Shaping a minibinder to a photosystem I iron-sulfur center protein

The surface covered by this binder is a patch of short helices, loops and a strand edge on the photosystem I iron-sulfur center protein from Bacillota. Aromatic side chains lie across it, with charged residues around the rim. The binder is a helical protein of 81 residues. All structures and effects on binding described here come from computer prediction, not from experiment.

Target sequence: MMAYEQKNNQPYTVRVYEQGCKECGYCIKVCPRNVFVQANYFNDKGYRPVQVKFPEKCIGCRRCFFACPDFSIDVKQGGKDSL

Starting binder sequence: SRAVRVIRKLAKAVEKGDEDAVKDAMRDFVDIIDENELDEYKEVAVEAFDKVKKLLRKDPKAAGKIKAEAYKLVADAIENQ

The two are predicted to dock like this:
Amino acid sequence: MMAYEQKNNQPYTVRVYEQGCKECGYCIKVCPRNVFVQANYFNDKGYRPVQVKFPEKCIGCRRCFFACPDFSIDVKQGGKDSL
Amino acid sequence: SRAVRVIRKLAKAVEKGDEDAVKDAMRDFVDIIDENELDEYKEVAVEAFDKVKKLLRKDPKAAGKIKAEAYKLVADAIENQ
Repeated sequence: MMAYEQKNNQPYTVRVYEQGCKECGYCIKVCPRNVFVQANYFNDKGYRPVQVKFPEKCIGCRRCFFACPDFSIDVKQGGKDSL
Repeated sequence: SRAVRVIRKLAKAVEKGDEDAVKDAMRDFVDIIDENELDEYKEVAVEAFDKVKKLLRKDPKAAGKIKAEAYKLVADAIENQ
């Protein structure tokens, strides 16, 4: 683990739009910090969405954001990406 | 570059609405991500994909076109660096 992912000491906020998730698993595959898990419940469309289980482990790489084919993940740092 | 070719393949698949082609292209794209090949272009990709996220919330019926345009924009930006 490289220390530079903590160098600015600013927390990251990770959000999942659960109703847009189709449980493809790509975010889980690409996350180097194992931030996500699959839920044990279903969204309104019948998929088990991903949940943010370990938000404190996020290093802000945004791989999950890039890998989501349904564009249902957001990563923010101190509110800079709020919209 | 390989990242550009992979992303353009994904854009074409999404634009055509060919679900099998999208799955194939997404596997390659996820590999590009998993192999750190987007790290150099992270800020460009964030800007482009954030626009997609916002537009999809407003117009879900145009999802394929919105996604394809965003992937093309990212590929163009990488190629022009």

Initially, binder helix 2 lies against target Y26, K29 and V30, helix 3 crosses target F65, F66 and F71, and helix 4 also reaches F71. Each step mutates the working design, the best so far, and is compared with it. Mutated positions always belong to the binder.

Step 1 changes V to L at position 46, V to G at 52, K to E at 53 and L to Y at 56, all in helix 3. The result is a large predicted loss. Binder G52 and Y56 give up contact with target F71, and E53 loses the lysine's salt bridge to target D74. Glycine may also destabilize the helix, though no single mutation can be blamed. The starting sequence remains the working design.

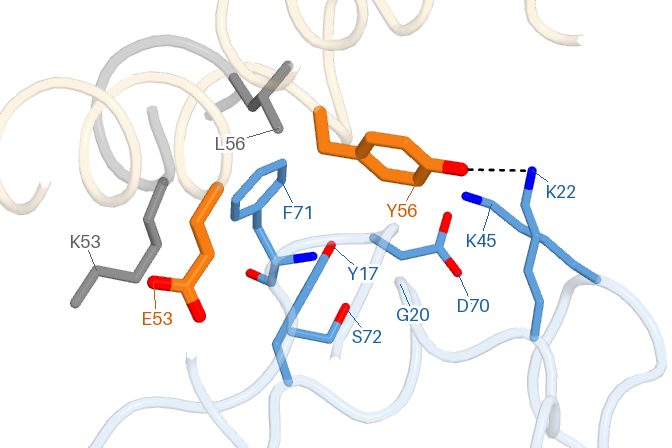
K to E at 53 and L to Y at 56 near target G20, D70 and F71, with old side chains gray, new ones orange and target residues blue. Dashes in these pictures mark polar contacts in a single prediction; the discussion ignores those that don't recur across predictions.

Step 2 makes V to D at position 30, L to F at 38 and K to H at 53. These are expected to hurt badly, and are discarded. The binder cannot be placed reliably, so only the old contacts offer clues: binder V30 lay against target Y26 and K29, L38 against target F66, and K53 paired with target D74. Burying an acid in place of valine could be costly.

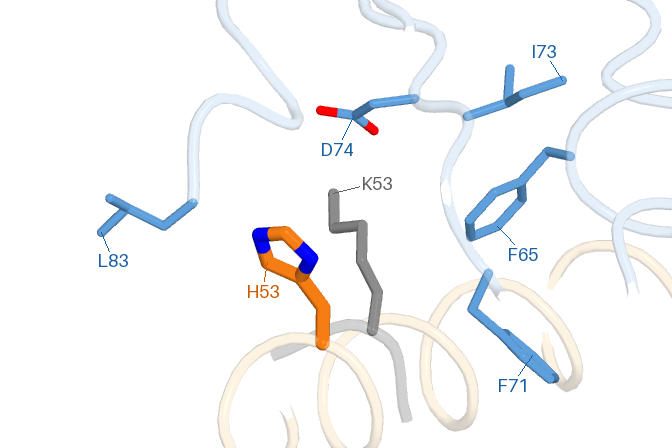
K to H at 53, overlaid on the earlier pose, with target F65, F71 and D74.

Step 3 introduces K to P at position 23 and V to N at 30, both in helix 2, for a predicted loss. Binder N30 keeps target Y26 but trades target K29 for V30, which binder I33 no longer reaches. A polar amide may suit this hydrophobic spot poorly, and proline may distort the helix. Neither is kept.

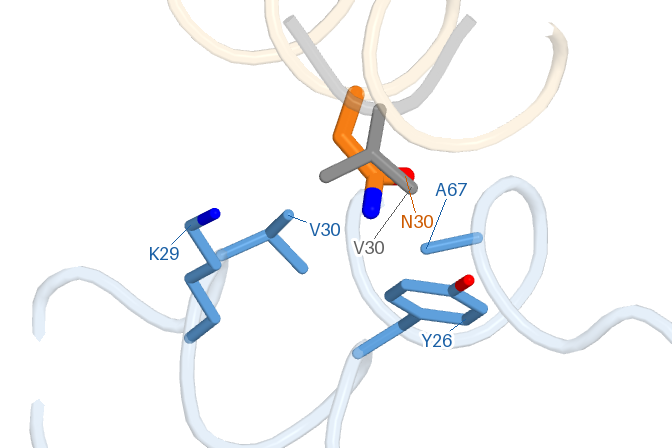
V to N at 30 beside target Y26, K29, V30 and A67.

Step 4 combines D to W at position 34 with R to M at 57. A large predicted loss rules out the pair, and no dependable complex emerges. Binder D34 had formed a salt bridge with target K29, while R57 had no consistent partner. Tryptophan may be too bulky here, but the contacts cannot show this.

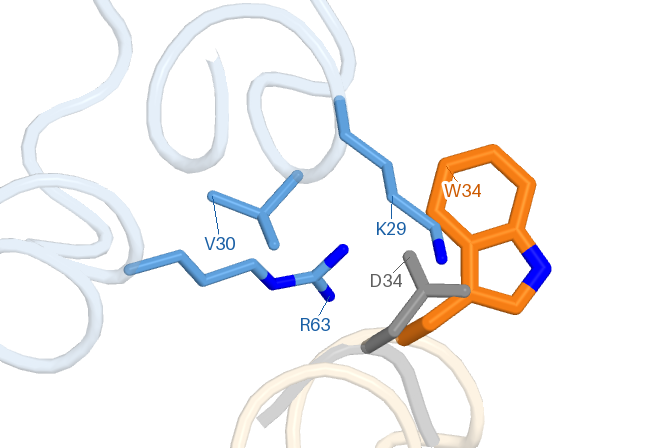
D to W at 34 with target K29, V30 and R63.

Step 5 changes F to Y at position 29 and V to T at 46, which together are expected to help. Binder F29 only grazed target F66, whereas tyrosine rests against it and hydrogen-bonds to its backbone. Binder T46 keeps target R62 and exchanges F66 for F65. The added hydroxyl at 29 is a plausible source of the gain, though it is not tested alone. Both mutations enter the working design.

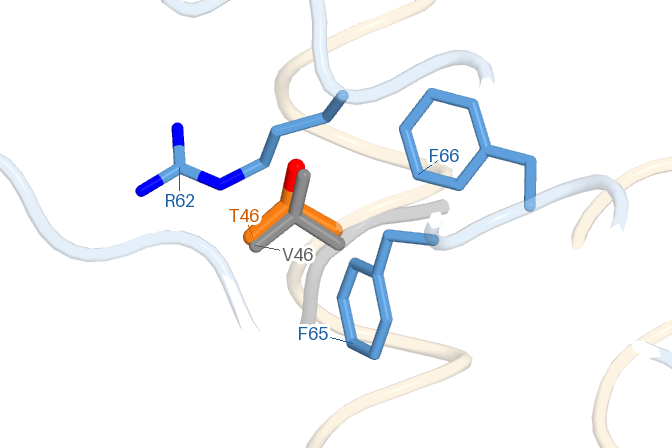
V to T at 46 next to target R62, F65 and F66.

Step 6 substitutes K to S at position 42 and F to G at 49. The predicted loss is large, and both are dropped. Binder K42 had hydrogen-bonded to the backbone of target G60, and F49 had nestled among target F65, F66 and F71. Their small replacements hardly reach the target, and the binder shifts, probably because the middle of the interface is left unfilled.

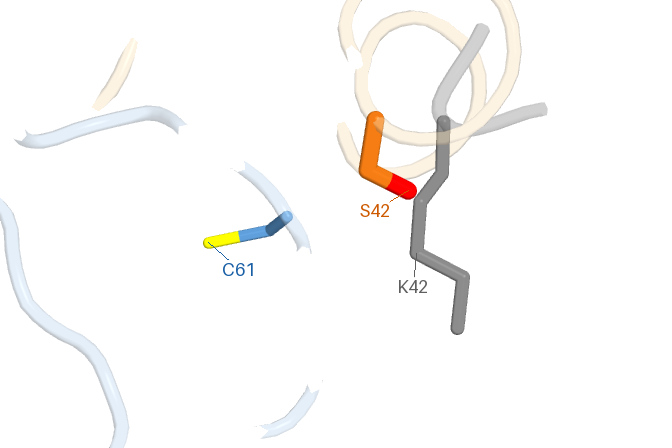
K to S at 42 near target C61, with the old binder overlaid on the new pose.

Step 7 makes D to M at position 34 and D to Y at 50, yielding a predicted gain. Binder M34 gives up the salt bridge to target K29 for nonpolar contact with target V30. Binder D50 had sat near target D74, acid against acid; tyrosine hydrogen-bonds to D74 instead and still touches target F65. Relief of that repulsion may outweigh the lost bridge and another between binder D39 and target R63. Both mutations are carried forward.

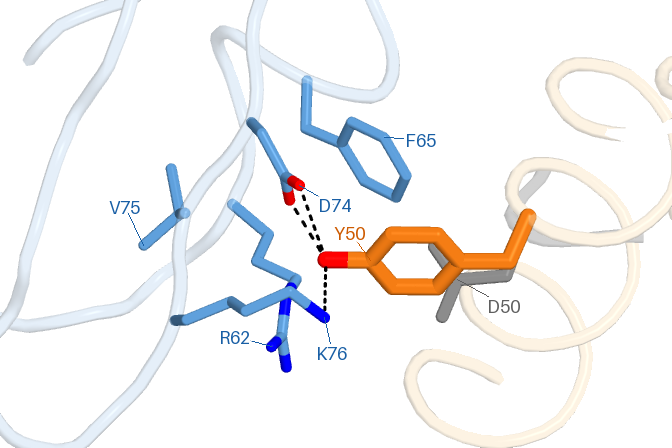
D to Y at 50 with target F65, D74 and V75.

Step 8 tries Y to L at position 29 and N to D at 36. This pair is expected to hurt, so it is set aside. Leucine cannot make the hydrogen bond to the target F66 backbone and scarcely meets that residue. In the adjoining binder loop, D36 turns a hydrogen bond with target R63 into a salt bridge, which apparently does not compensate.

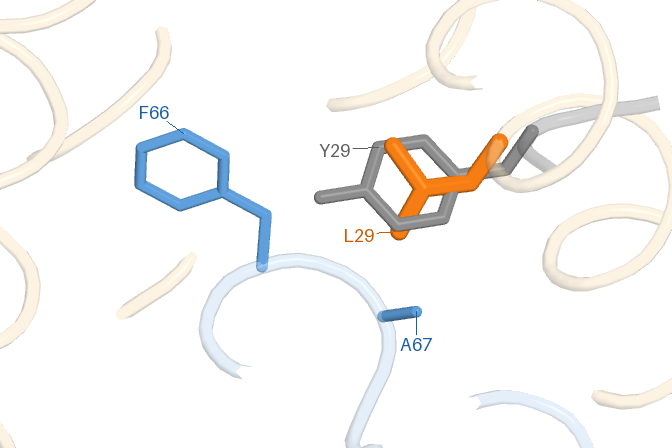
Y to L at 29 beside target F66 and A67.

Step 9 brings M to H at position 26 and K to M at 42, with essentially no predicted change. Binder H26 retains target Y26 and P69 and adds a hydrogen bond to the backbone of target A67. Binder M42 stays against target C61 and F66 but loses R62 and the bond to G60. The effects may cancel, and the working design stays as it is.

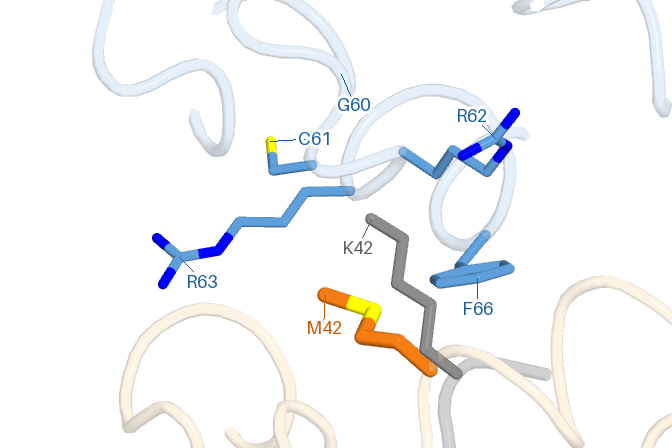
K to M at 42 among target G60, C61, R62 and F66.

Step 10 pairs V to N at position 30 with K to F at 67. The outcome is a large predicted loss, with no trustworthy placement of the binder, and both are rejected. Asparagine again replaces the valine that met target Y26 and K29. In helix 4, phenylalanine removes a charge that paired with target D70, which may add to the cost.

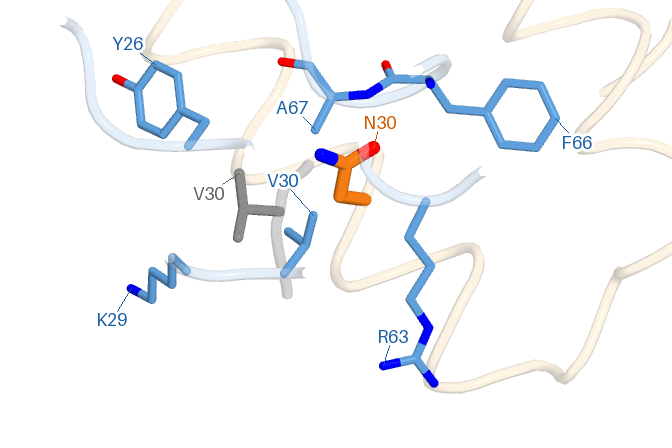
V to N at 30, overlaid on the earlier pose, with target Y26, K29 and V30.

Step 11 changes M to H at position 26, N to G at 36 and K to Y at 42. A predicted gain makes this the working design. Binder H26 again bonds to target A67. Binder Y42 preserves the lysine's contacts, including the bond to target G60, and hydrogen-bonds to target R62 without placing a positive charge beside it. Binder G36 loses its bond to target R63, but binder D39 regains its salt bridge there. Since H26 also appeared in the neutral step 9, tyrosine or glycine probably makes the difference.

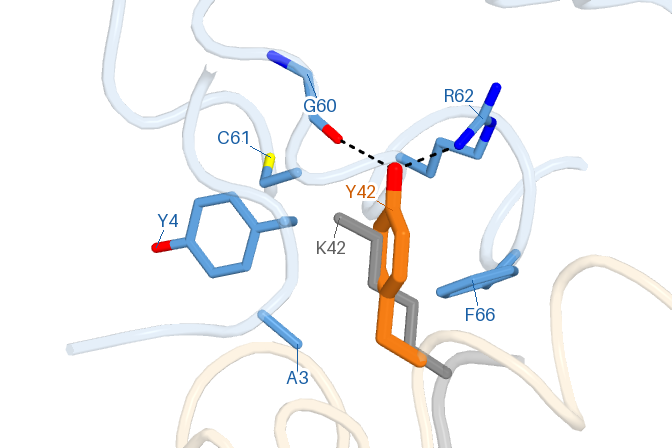
K to Y at 42 with target Y4, G60, C61, R62 and F66.

Step 12 makes R to E at position 27 and E to Y at 43, which are expected neither to help nor to hurt. Binder E27 lies more fully against target Y26 than arginine did, and neither residue at 43 engages the target consistently. These peripheral mutations are not retained.

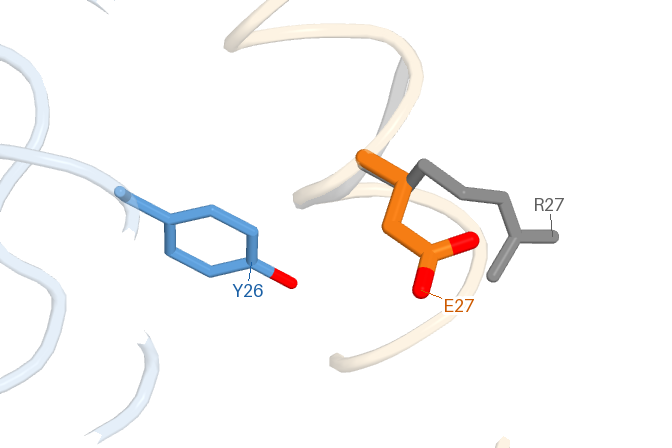
R to E at 27 beside target Y26.

Step 13 introduces F to Y at position 49 and Y to L at 71. They are expected to hurt considerably and are abandoned. Binder Y49 keeps its aromatic neighbors and adds a hydrogen bond to the target F66 backbone, but binder Y29 loses its close fit against F66. Binder L71 no longer reaches target F71. The new bond seems poor payment for the lost aromatic contacts.

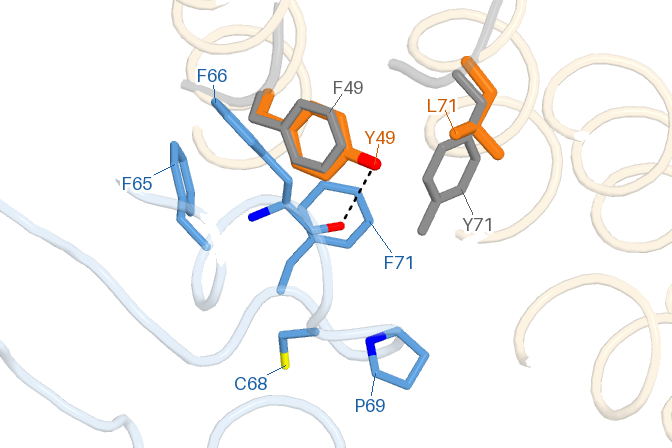
F to Y at 49 and Y to L at 71 around target F65, F66 and F71.

Step 14 combines K to R at positions 9 and 12, E to V at 37 and V to A at 52, giving a predicted gain. Binder A52 touches target F71, as valine did, and the other positions have no lasting contact before or after. The contacts do not explain the improvement. All four mutations join the working design.

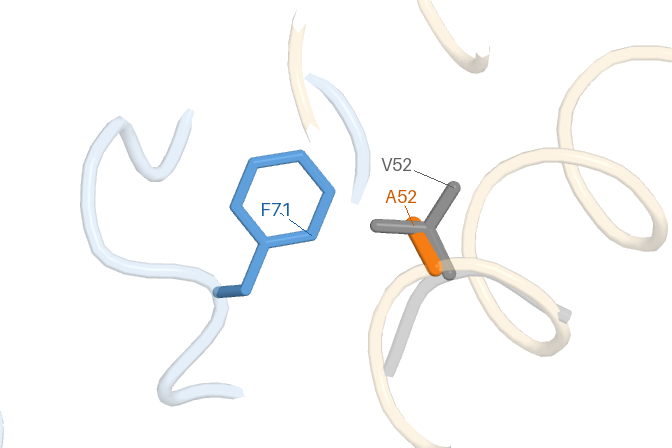
V to A at 52 next to target F71.

Step 15 tries V to L at position 30 and F to M at 49. Predicted binding holds about level, and neither is adopted. Binder L30 keeps target Y26 and exchanges target K29 for V30 and A67. Binder M49 loses target F66 but retains F65 and F71. Both remain hydrophobic, which may be why they are tolerated.

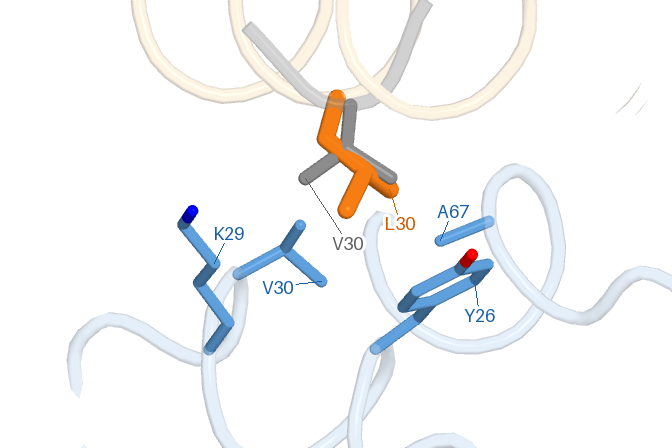
V to L at 30 with target Y26, K29, V30 and A67.

Step 16 changes L to V at position 38, E to R at 40 and A to V at 70. No appreciable predicted change follows, so the working design stands. Binder V38 still meets target F66, position 40 stays out of contact, and binder V70 newly touches target F71 without evident benefit.

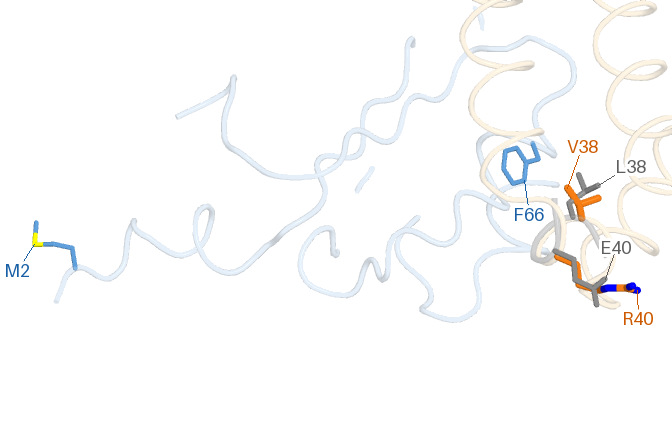
L to V at 38 and E to R at 40, with target M2 and F66.

The best design overall is that of step 14, which includes the mutations of steps 5, 7 and 11. It shows a large predicted gain over the start, with a confidently modelled interface.

Final binder sequence: SRAVRVIRRLARAVEKGDEDAVKDAHRDYVDIIMEGVLDEYYEVATEAFYKAKKLLRKDPKAAGKIKAEAYKLVADAIENQ

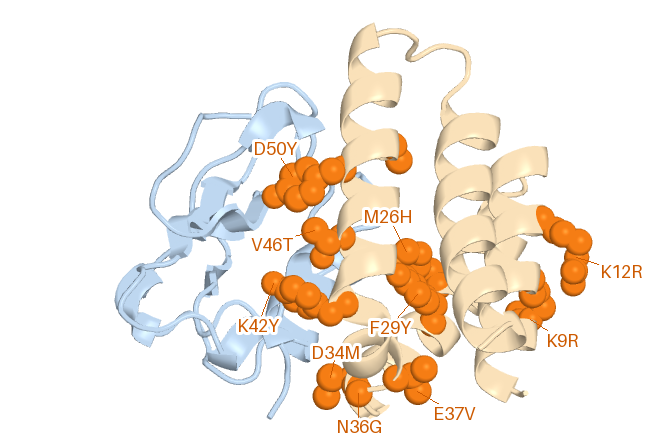
The final complex, with the target pale blue, the binder pale orange and side chains differing from the start as orange spheres.

The predictions favor a binder that covers target F65, F66 and F71 with hydrophobic side chains. Binder position 49 is central and suits phenylalanine or methionine. Binder I33, L38 and A45 surround target F66, while binder A52, L56 and Y71 meet target F71. Binder position 30 does best with valine or leucine.

Around this core, the predictions favor rings that also hydrogen-bond: binder Y29 to the target F66 backbone, Y42 to target G60 and R62, and Y50 beside target D74, bonding finally to the V75 backbone. Binder position 26 accepts histidine or methionine, and 34 accepts methionine. Lysines at binder 53 and 67 suit the acidic edge at target D74 and D70, while binder D39 complements target R63.

The features to avoid, each seen only alongside other mutations, are polar residues at binder 30, tryptophan at 34, very small residues at 42 and 49, leucine at 29 or 71, and loss of the lysines at 53 or 67. In these predictions, an added hydrogen bond or salt bridge does not rescue a design that gives up contact with the target's aromatic core.